Nanobody mutants against a four-helix bundle protein from Flavobacteriales

The starting design is a nanobody (VHH) that sits against the helices of a four-helix bundle protein from Flavobacteriales, using CDR1, CDR2 and part of its framework. All structures and binding effects described here are computed, and none has been measured. Residues are numbered sequentially along each chain.

Target sequence: MRNDKENIIVNKTFDFALNIIEFSEDLYNANRFPLANQIFKSGTSIGADVREAQNAESKADFIHKLKIAAKKADETEYWLLLYLKSSHLISPND

Starting design: QVQLVESGGGLVQAGGSLRLSCAASGSLGRIIHMGWYRQAPGKQRELVAAIPGPAIIVYADSVKGRFTLSRDNAKNTVYLQMNSLKPEDTAVYYCNVGARRSYWGQGTQVTVSS

The predicted pose of the binder on its target:
């Protein structure tokens, strides 16, 4: 009961990582290898860092580890924006 | 053969709402993302909102909190709910579907009068 919030974020970031794996595989199948690698690494690291935070030695250490996960989320958003912005440069349907 | 059918555009007064939809059909293969871009006269096409994965939604800063993107995977359809519309939202809105190639709709006009 005391860890319901932590279980929720652990579960949500795990589910997000599964979505990132699927998206990264789609990018590989479309020959977008460098971007796929960046998104895979940063996106799956969010959940890994959140899970590591469950072993924190103090409240301050826990907050620090969650901030590391938040930086990875920001990085992941940056890569997604690059994908979305680059794809609109592809020629229209012709 | 790929077809994107856009609908929902039109004229609306400032503060109003519109809902855009885009249904994708044909030989698309595996869909990577669906989303909306817009282009105002004399400006470059810009991202409005996109879903580059089932649980991932990215919005342009100018529309956050006002626009909501959703996707119906069974119908390969993406919806853009546009609330609190402003005159600066006036543009042609283009549906974009990314797979092995990027596919674009013909565009639907949204005009927001003051």
């Amino acid at each position: 009961m005391r860890n319901d919030k932590e279980n929720i974020i652990v579960n949500k970031t795990f589910d997000f990582a599964l979505n990132i794996i699927e998206f990264s595989e789609d990018l590989y199948n479309a020959n977008r290898f460098p971007l796929a690698n960046q998104i895979f690494k940063s996106g799956t690291s969010i959940g890994a860092d959140v899970r590591e935070a469950q072993n924190a030695e103090s409240k301050a250490d826990f907050i620090h580890k969650l901030k590391i996960a938040a930086k990875k989320a920001d990085e992941t958003e940056y890569w997604l924006l690059l994908y979305l912005k680059s794809s609109h440069l592809i020629s229209p349907n012709d | 053969q790929v077809q994107l059918v856009e609908s929902g555009g039109g004229l609306v007064q400032a503060g109003g709402s519109l809902r855009l939809s885009c249904a994708a059909s044909g030989s698309l293969g595996r869909i990577i993302h669906m989303g909306w871009y817009r282009q105002a006269p004399g400006k470059q096409r810009e991202l409005v909102a996109a879903i580059p994965g089932p649980a991932i939604i990215v919005y342009a800063d100018s529309v956050k909190g006002r626009f909501t993107l959703s996707r119906d995977n069974a119908k390969n359809t993406v919806y853009l709910q546009m609330n609190s519309l402003k005159p600066e939202d006036t543009a042609v809105y283009y549906c974009n579907v990314g797979a092995r190639r990027s596919y674009w709709g013909q565009g639907t006009q949204v005009t927001v009068s003051s």

The binder's Pro52 rests on a hydrophobic patch formed by the target's Phe23, Leu80 and Leu84, with its neighbors Ala50, Ile56 and Val58 covering adjacent surface. In CDR1, Arg30 forms salt bridges with target Glu22 and Asp26, Ile32 lies against target Phe23, Asp26 and Tyr83, and His33 hydrogen-bonds to that tyrosine. Framework residues Tyr37 and Leu47 meet the target around Leu84, and the binder's Trp104 reaches its His88 and Pro92. Each mutant is made from, and compared with, the best design so far, called the incumbent.

As a result of leucine in place of Pro52, predicted affinity toward the target is gained. The proline touches target Phe23, Leu80 and Leu84; the leucine keeps Phe23 and Leu84 and exchanges Leu80 for Tyr83. The binder's Pro54 also comes against target Glu22. A longer nonpolar side chain probably fills this patch more fully. The mutant becomes the incumbent.

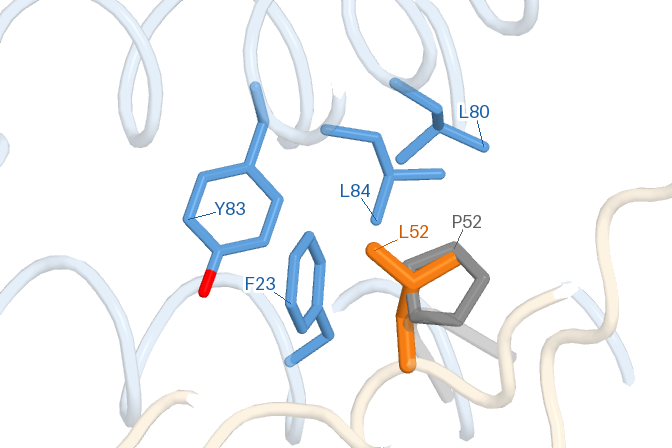
Leucine in place of Pro52 beside target Phe23, Leu80, Tyr83 and Leu84, with the old side chain gray, the new one orange and target residues blue. Here and below, any dashes link polar atoms that lie close in one sampled model; the text follows the consensus of the predictions, so the two can differ.

The mutant with lysine in place of Gly53 and leucine in place of Ile56 looks like a step backward in the prediction. Where glycine only grazes the target, lysine lies along its Asn19, Glu22 and Phe23 and forms a salt bridge with Asp26. Leu56 gives up target Asn19 for Phe23 and Leu80. However, the binder's Leu52 loses target Leu84, and Pro54 loses Asn19 and Glu22, suggesting that the loop shifts at a cost the salt bridge does not repay. Neither edit is kept.

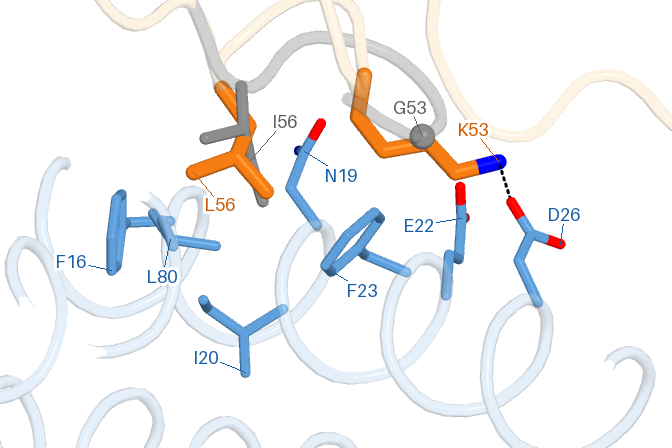
Lysine in place of Gly53 and leucine in place of Ile56, with target Phe16, Asn19, Glu22, Phe23 and Asp26.

It would seem that proline in place of Leu52, with aspartate in place of Ser102, leaves predicted affinity lower. The restored proline touches target Phe23 and Leu80 but lacks the leucine's contacts with Tyr83 and Leu84. Ser102, in CDR3, rests against target Leu89, whereas the aspartate finds no stable partner. The result agrees with the earlier preference for leucine, although the aspartate may contribute. The incumbent stands.

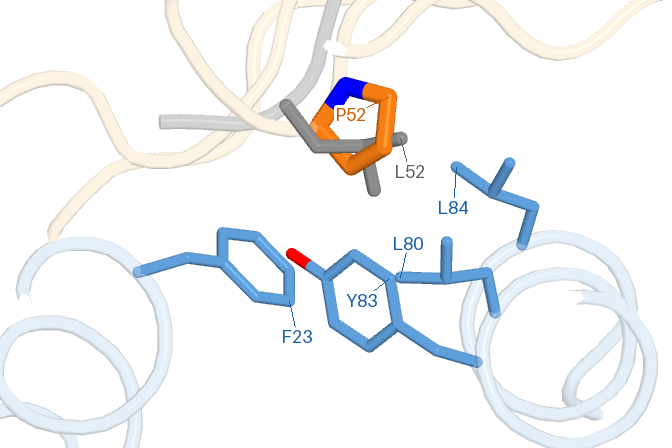
Proline in place of Leu52, with target Phe23, Leu80, Tyr83 and Leu84.

Arginine in place of Ala50 seems to hurt modelled binding severely. The alanine sits against target Leu84, but the mutant cannot be placed on the target with confidence, so no new contacts can be described. A long, charged side chain is presumably hard to bury against this hydrophobic surface. Ala50 stays.

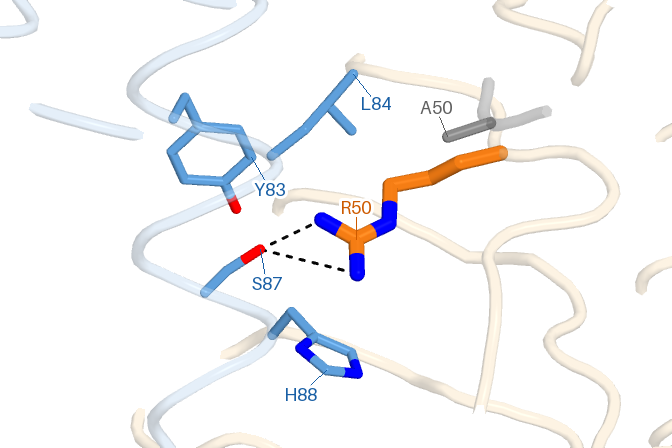
Arginine in place of Ala50, with target Tyr83, Leu84, Ser87 and His88.

The mutant with tryptophan in place of Leu52 and isoleucine in place of Val58 is predicted to be strongly affinity-lowering. Tryptophan adds target Leu80 to the leucine's contacts, and Ile58 keeps target Leu80 and Leu81 while trading Leu84 for Glu77. The binder's Pro54 leaves target Glu22. These contacts do not explain so large a loss, though the double ring may be too bulky for the patch. The mutant is set aside.

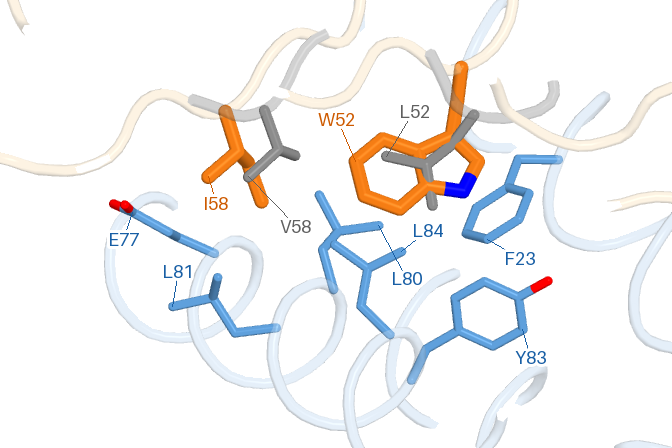
Tryptophan in place of Leu52 and isoleucine in place of Val58, with target Phe23, Glu77, Leu80, Leu81, Tyr83 and Leu84.

Tyrosine in place of Arg30, with leucine in place of Ile56, is expected to weaken binding greatly. The salt bridge to target Asp26 gives way to hydrogen bonds with Asp26 and Asn29, and Leu56 adds target Phe23. A salt bridge between the binder's Lys64 and target Glu77 also disappears. Lost charge pairing may matter, but Leu56 has now appeared in two unfavorable mutants, and the causes cannot be separated. Neither edit is carried forward.

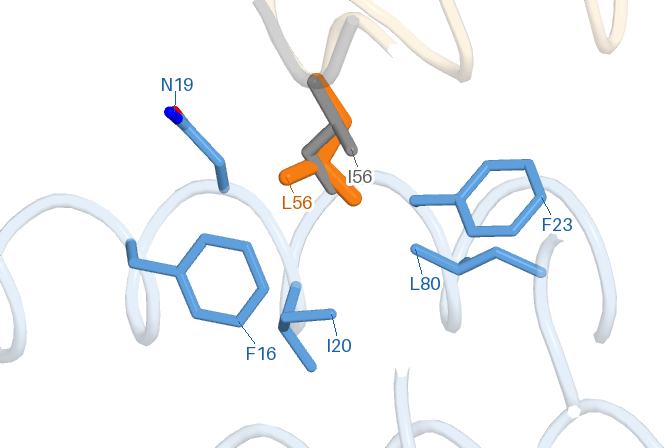
Leucine in place of Ile56, with target Phe16, Asn19, Ile20, Phe23 and Leu80.

With threonine in place of Arg30 and aspartate in place of Ser102, predicted affinity is lost. The short threonine makes no lasting contact where arginine pairs with target Asp26. Asp102 moves from the serine's partner, target Leu89, to Ser87 and His88, hydrogen-bonding to the histidine. Leaving Asp26 without its partner plausibly outweighs that bond. The incumbent is unchanged.

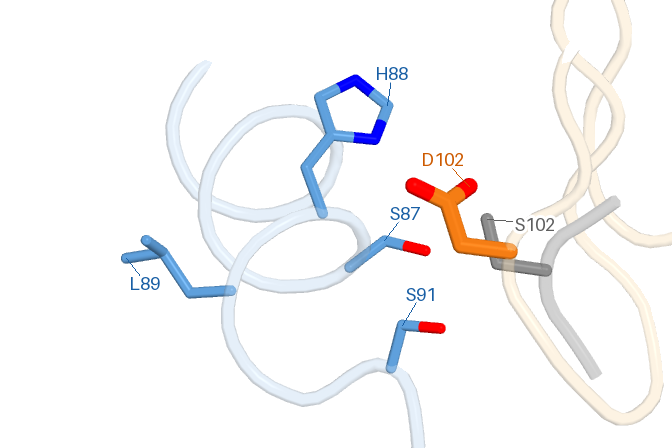
Aspartate in place of Ser102, with target Ser87, His88, Leu89 and Ser91.

The mutant with lysine in place of Pro54 looks like a wash for predicted binding. Proline touches target Asn19 and Glu22; lysine drops the former and forms a salt bridge with the latter. Such a pair, if exposed to water, often yields little net energy. The edit is not adopted.

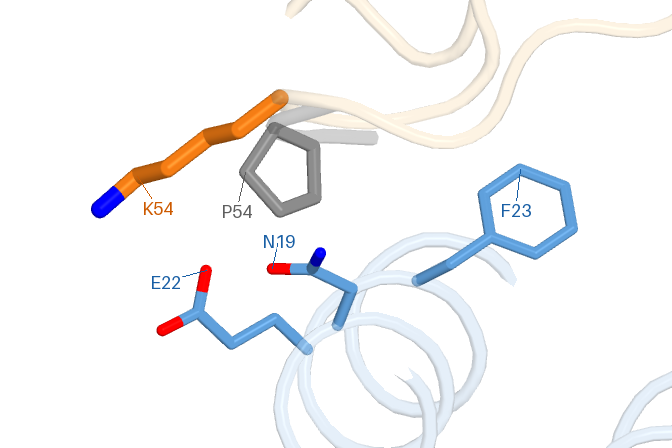
Lysine in place of Pro54, with target Asn19, Glu22 and Phe23.

It would seem that phenylalanine in place of Ala50 leaves computed affinity about where it was. Both side chains touch only target Leu84. The position evidently has room for a ring, which suggests that arginine's difficulty lies in charge or shape more than size. The incumbent keeps its alanine.

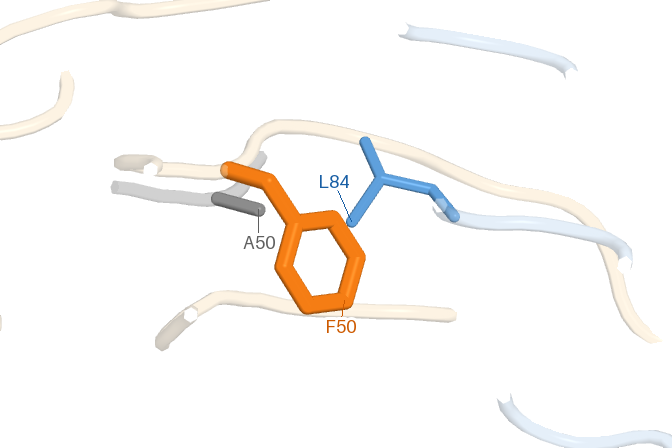
Phenylalanine in place of Ala50, with target Leu84.

Phenylalanine in place of Leu52, with isoleucine in place of Val58, seems to help modelled binding. The ring spans target Phe23, Leu80, Tyr83 and Leu84, while Ile58 lies on target Glu77, Leu80 and Leu81. The binder's Tyr37 moves its hydrogen bond from the backbone of target Leu84 to His88, and its Lys64 loses the salt bridge to Glu77. This mutant differs from the tryptophan one only at position 52, so the smaller ring is clearly preferred, probably for its fit. Its share of the gain over the incumbent cannot be separated from that of Ile58. Both edits enter the new incumbent.

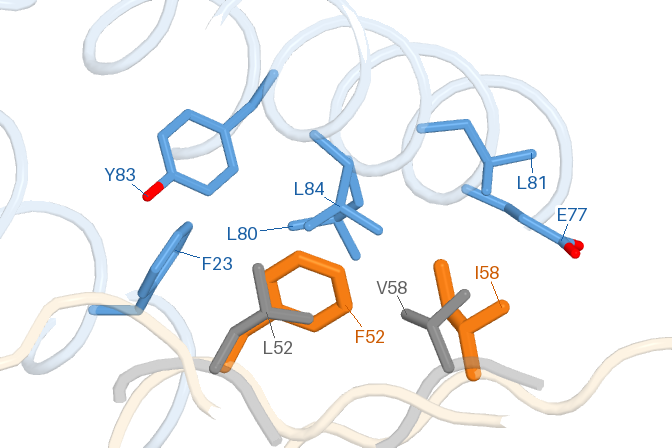
Phenylalanine in place of Leu52 and isoleucine in place of Val58, with target Phe23, Glu77, Leu80, Leu81, Tyr83 and Leu84.

The mutant with proline in place of Ile32 and tyrosine in place of Phe52 is computed to be affinity-lowering. Pro32 keeps target Phe23 but exchanges Tyr83 for Asp26 and Leu27. Tyr52 retains the phenylalanine's contacts and hydrogen-bonds to the backbone of target Leu80. CDR3 gains hydrogen bonds elsewhere, while its Ser102 loses one to target His88. Proline may strain CDR1, or the hydroxyl may be costly to bury. The incumbent remains.

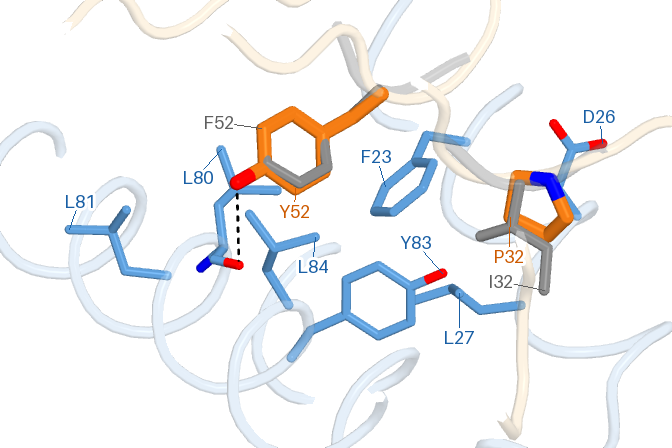
Proline in place of Ile32 and tyrosine in place of Phe52, with target Phe23, Asp26, Leu27, Leu80 and Tyr83.

Tyrosine in place of both Phe52 and Arg101 is expected to weaken binding. Tyr52 again bonds to the backbone of target Leu80. Arg101 touches target Asp94, whereas Tyr101 lies along target Ile90, Ser91 and Pro92, and the binder's Ser102 gains a backbone hydrogen bond with Ile90. The added contacts do not account for the decline, which casts suspicion on the recurring hydroxyl at position 52. Both edits are dropped.

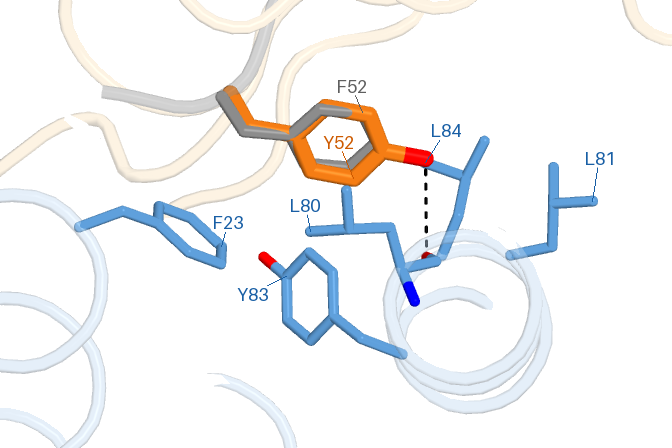
Tyrosine in place of Phe52, with target Phe23, Leu80, Leu81, Tyr83 and Leu84.

As a result of glutamate in place of Ser102, predicted affinity is neither gained nor lost. Serine hydrogen-bonds to target His88; glutamate adds a bond to Ser87 and backbone bonds to Ser91 and Asn93. Meanwhile the binder's Arg30 and Ile32 lose target Asn29 and Tyr83, respectively. The new polar bonds may merely replace bonds to water. Ser102 is retained.

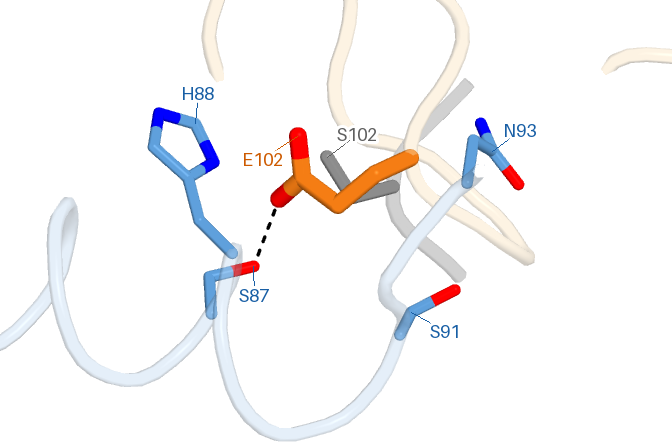
Glutamate in place of Ser102, with target Ser87, His88, Ser91 and Asn93.

The mutant with glutamine in place of Arg30 and asparagine in place of Pro54 looks, by computation, level with the incumbent. Gln30 replaces the salt bridge with hydrogen bonds to target Asp26 and Asn29, and Asn54 hydrogen-bonds to target Glu22, which proline only touches. The binder's Ile32 gains target Leu27, Ala30 and Arg32. A positive charge at position 30 thus appears dispensable in this setting. The incumbent holds.

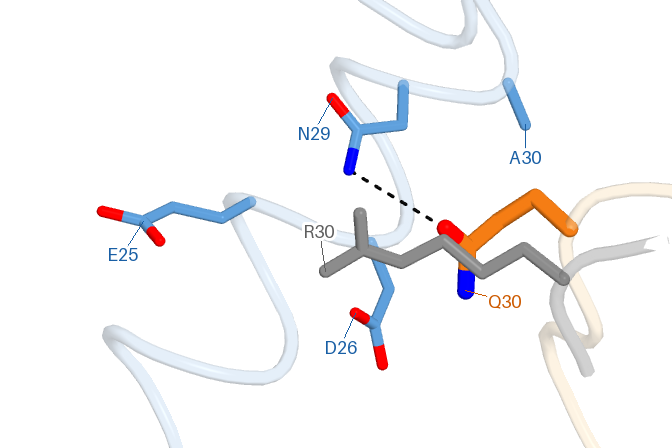
Glutamine in place of Arg30, with target Glu25, Asp26, Asn29 and Ala30.

It would seem that phenylalanine in place of Ile32, with tyrosine in place of Phe52, leaves predicted affinity much lower. Phe32 abandons target Phe23 and Tyr83 for Asp26 and Ala30, and Tyr52 makes the same backbone bond as before. The loss exceeds that of the other Tyr52 mutants, suggesting that a ring fits poorly at position 32. Neither edit is kept.

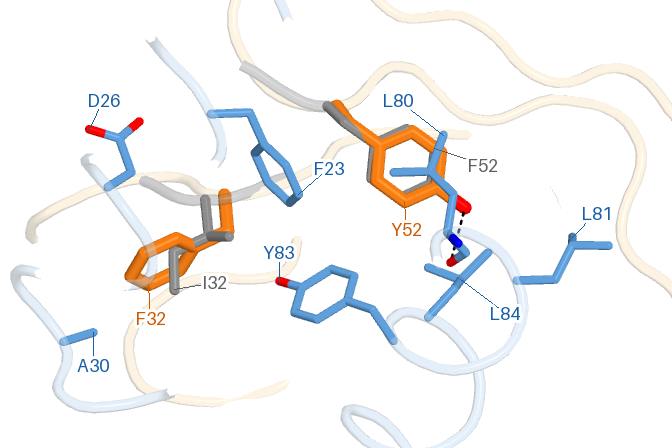
Phenylalanine in place of Ile32 and tyrosine in place of Phe52, with target Phe23, Asp26, Ala30, Leu80 and Tyr83.

Leucine in place of Ile32, with glutamine in place of Pro54, seems to help predicted binding. Leu32 leaves target Phe23 for Asp26 and Ala30 but, unlike phenylalanine, keeps Tyr83. The binder's Ile56 picks up target Phe23. Gln54 only brushes target Glu22, so any benefit from it is probably indirect, perhaps through a more flexible loop. Neither edit can be credited alone, and the pair becomes the incumbent.

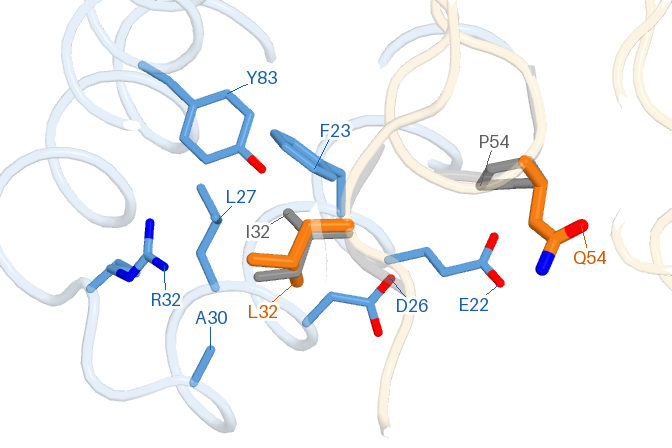
Leucine in place of Ile32 and glutamine in place of Pro54, with target Glu22, Phe23, Asp26, Ala30 and Tyr83.

The mutant with isoleucine in place of Leu32 and glutamate in place of Ser102 is predicted to be affinity-preserving. Ile32 returns to target Phe23, giving up Asp26, Ala30 and Tyr83, and Glu102 hydrogen-bonds to target Ser87 and His88. Since this glutamate was neutral earlier, the two isomers at position 32 may be nearly equivalent, hinting that Gln54 contributed to the preceding gain. The incumbent is unchanged.

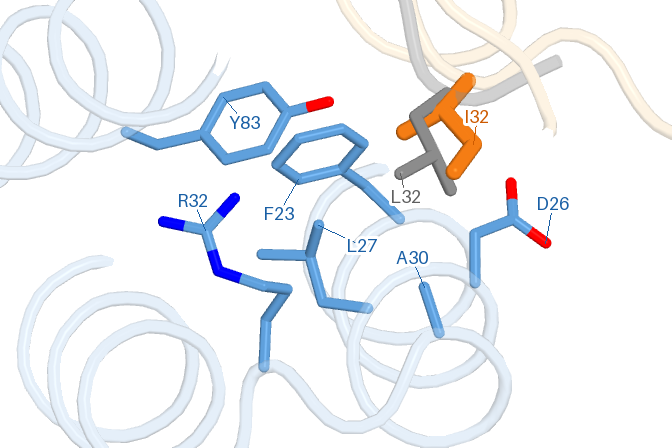
Isoleucine in place of Leu32, with target Phe23, Asp26, Leu27, Ala30 and Tyr83.

The best design overall carries Leu32, Phe52, Gln54 and Ile58. It is predicted to bind far better than the starting design, and its interface is modelled with confidence.

Final design: QVQLVESGGGLVQAGGSLRLSCAASGSLGRILHMGWYRQAPGKQRELVAAIFGQAIIIYADSVKGRFTLSRDNAKNTVYLQMNSLKPEDTAVYYCNVGARRSYWGQGTQVTVSS

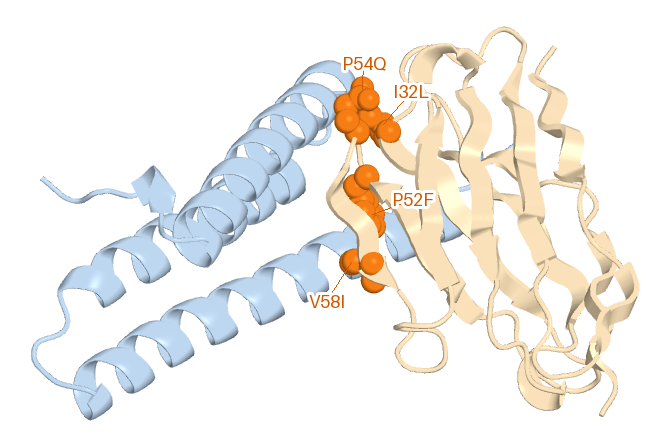
The final complex, with the target pale blue, the binder pale orange and side chains that differ from the start as orange spheres.

The predictions favor a binder that covers the target's Phe23, Leu80, Tyr83 and Leu84 with a fitted nonpolar side chain, best supplied here by phenylalanine at position 52. Around it, they favor isoleucine at 56 over target Phe16 and Ile20, isoleucine at 58 over target Leu80 and Leu81, and leucine or isoleucine at 32. Binder position 30 is best served by arginine or glutamine facing target Asp26. The binder's His33, Tyr37, Leu47 and Trp104 complete the interface along target Tyr83, Leu84 and His88, although they are never varied. Positions 54 and 102 accept several polar residues, but extra salt bridges or hydrogen bonds there bring no predicted gain by themselves. The predictions disfavor arginine at 50 and tryptophan or proline at 52. Less certainly, because these appear only in paired edits, they also disfavor tyrosine at 52 or 101, proline or phenylalanine at 32, tyrosine or threonine at 30, lysine at 53, leucine at 56 and aspartate at 102.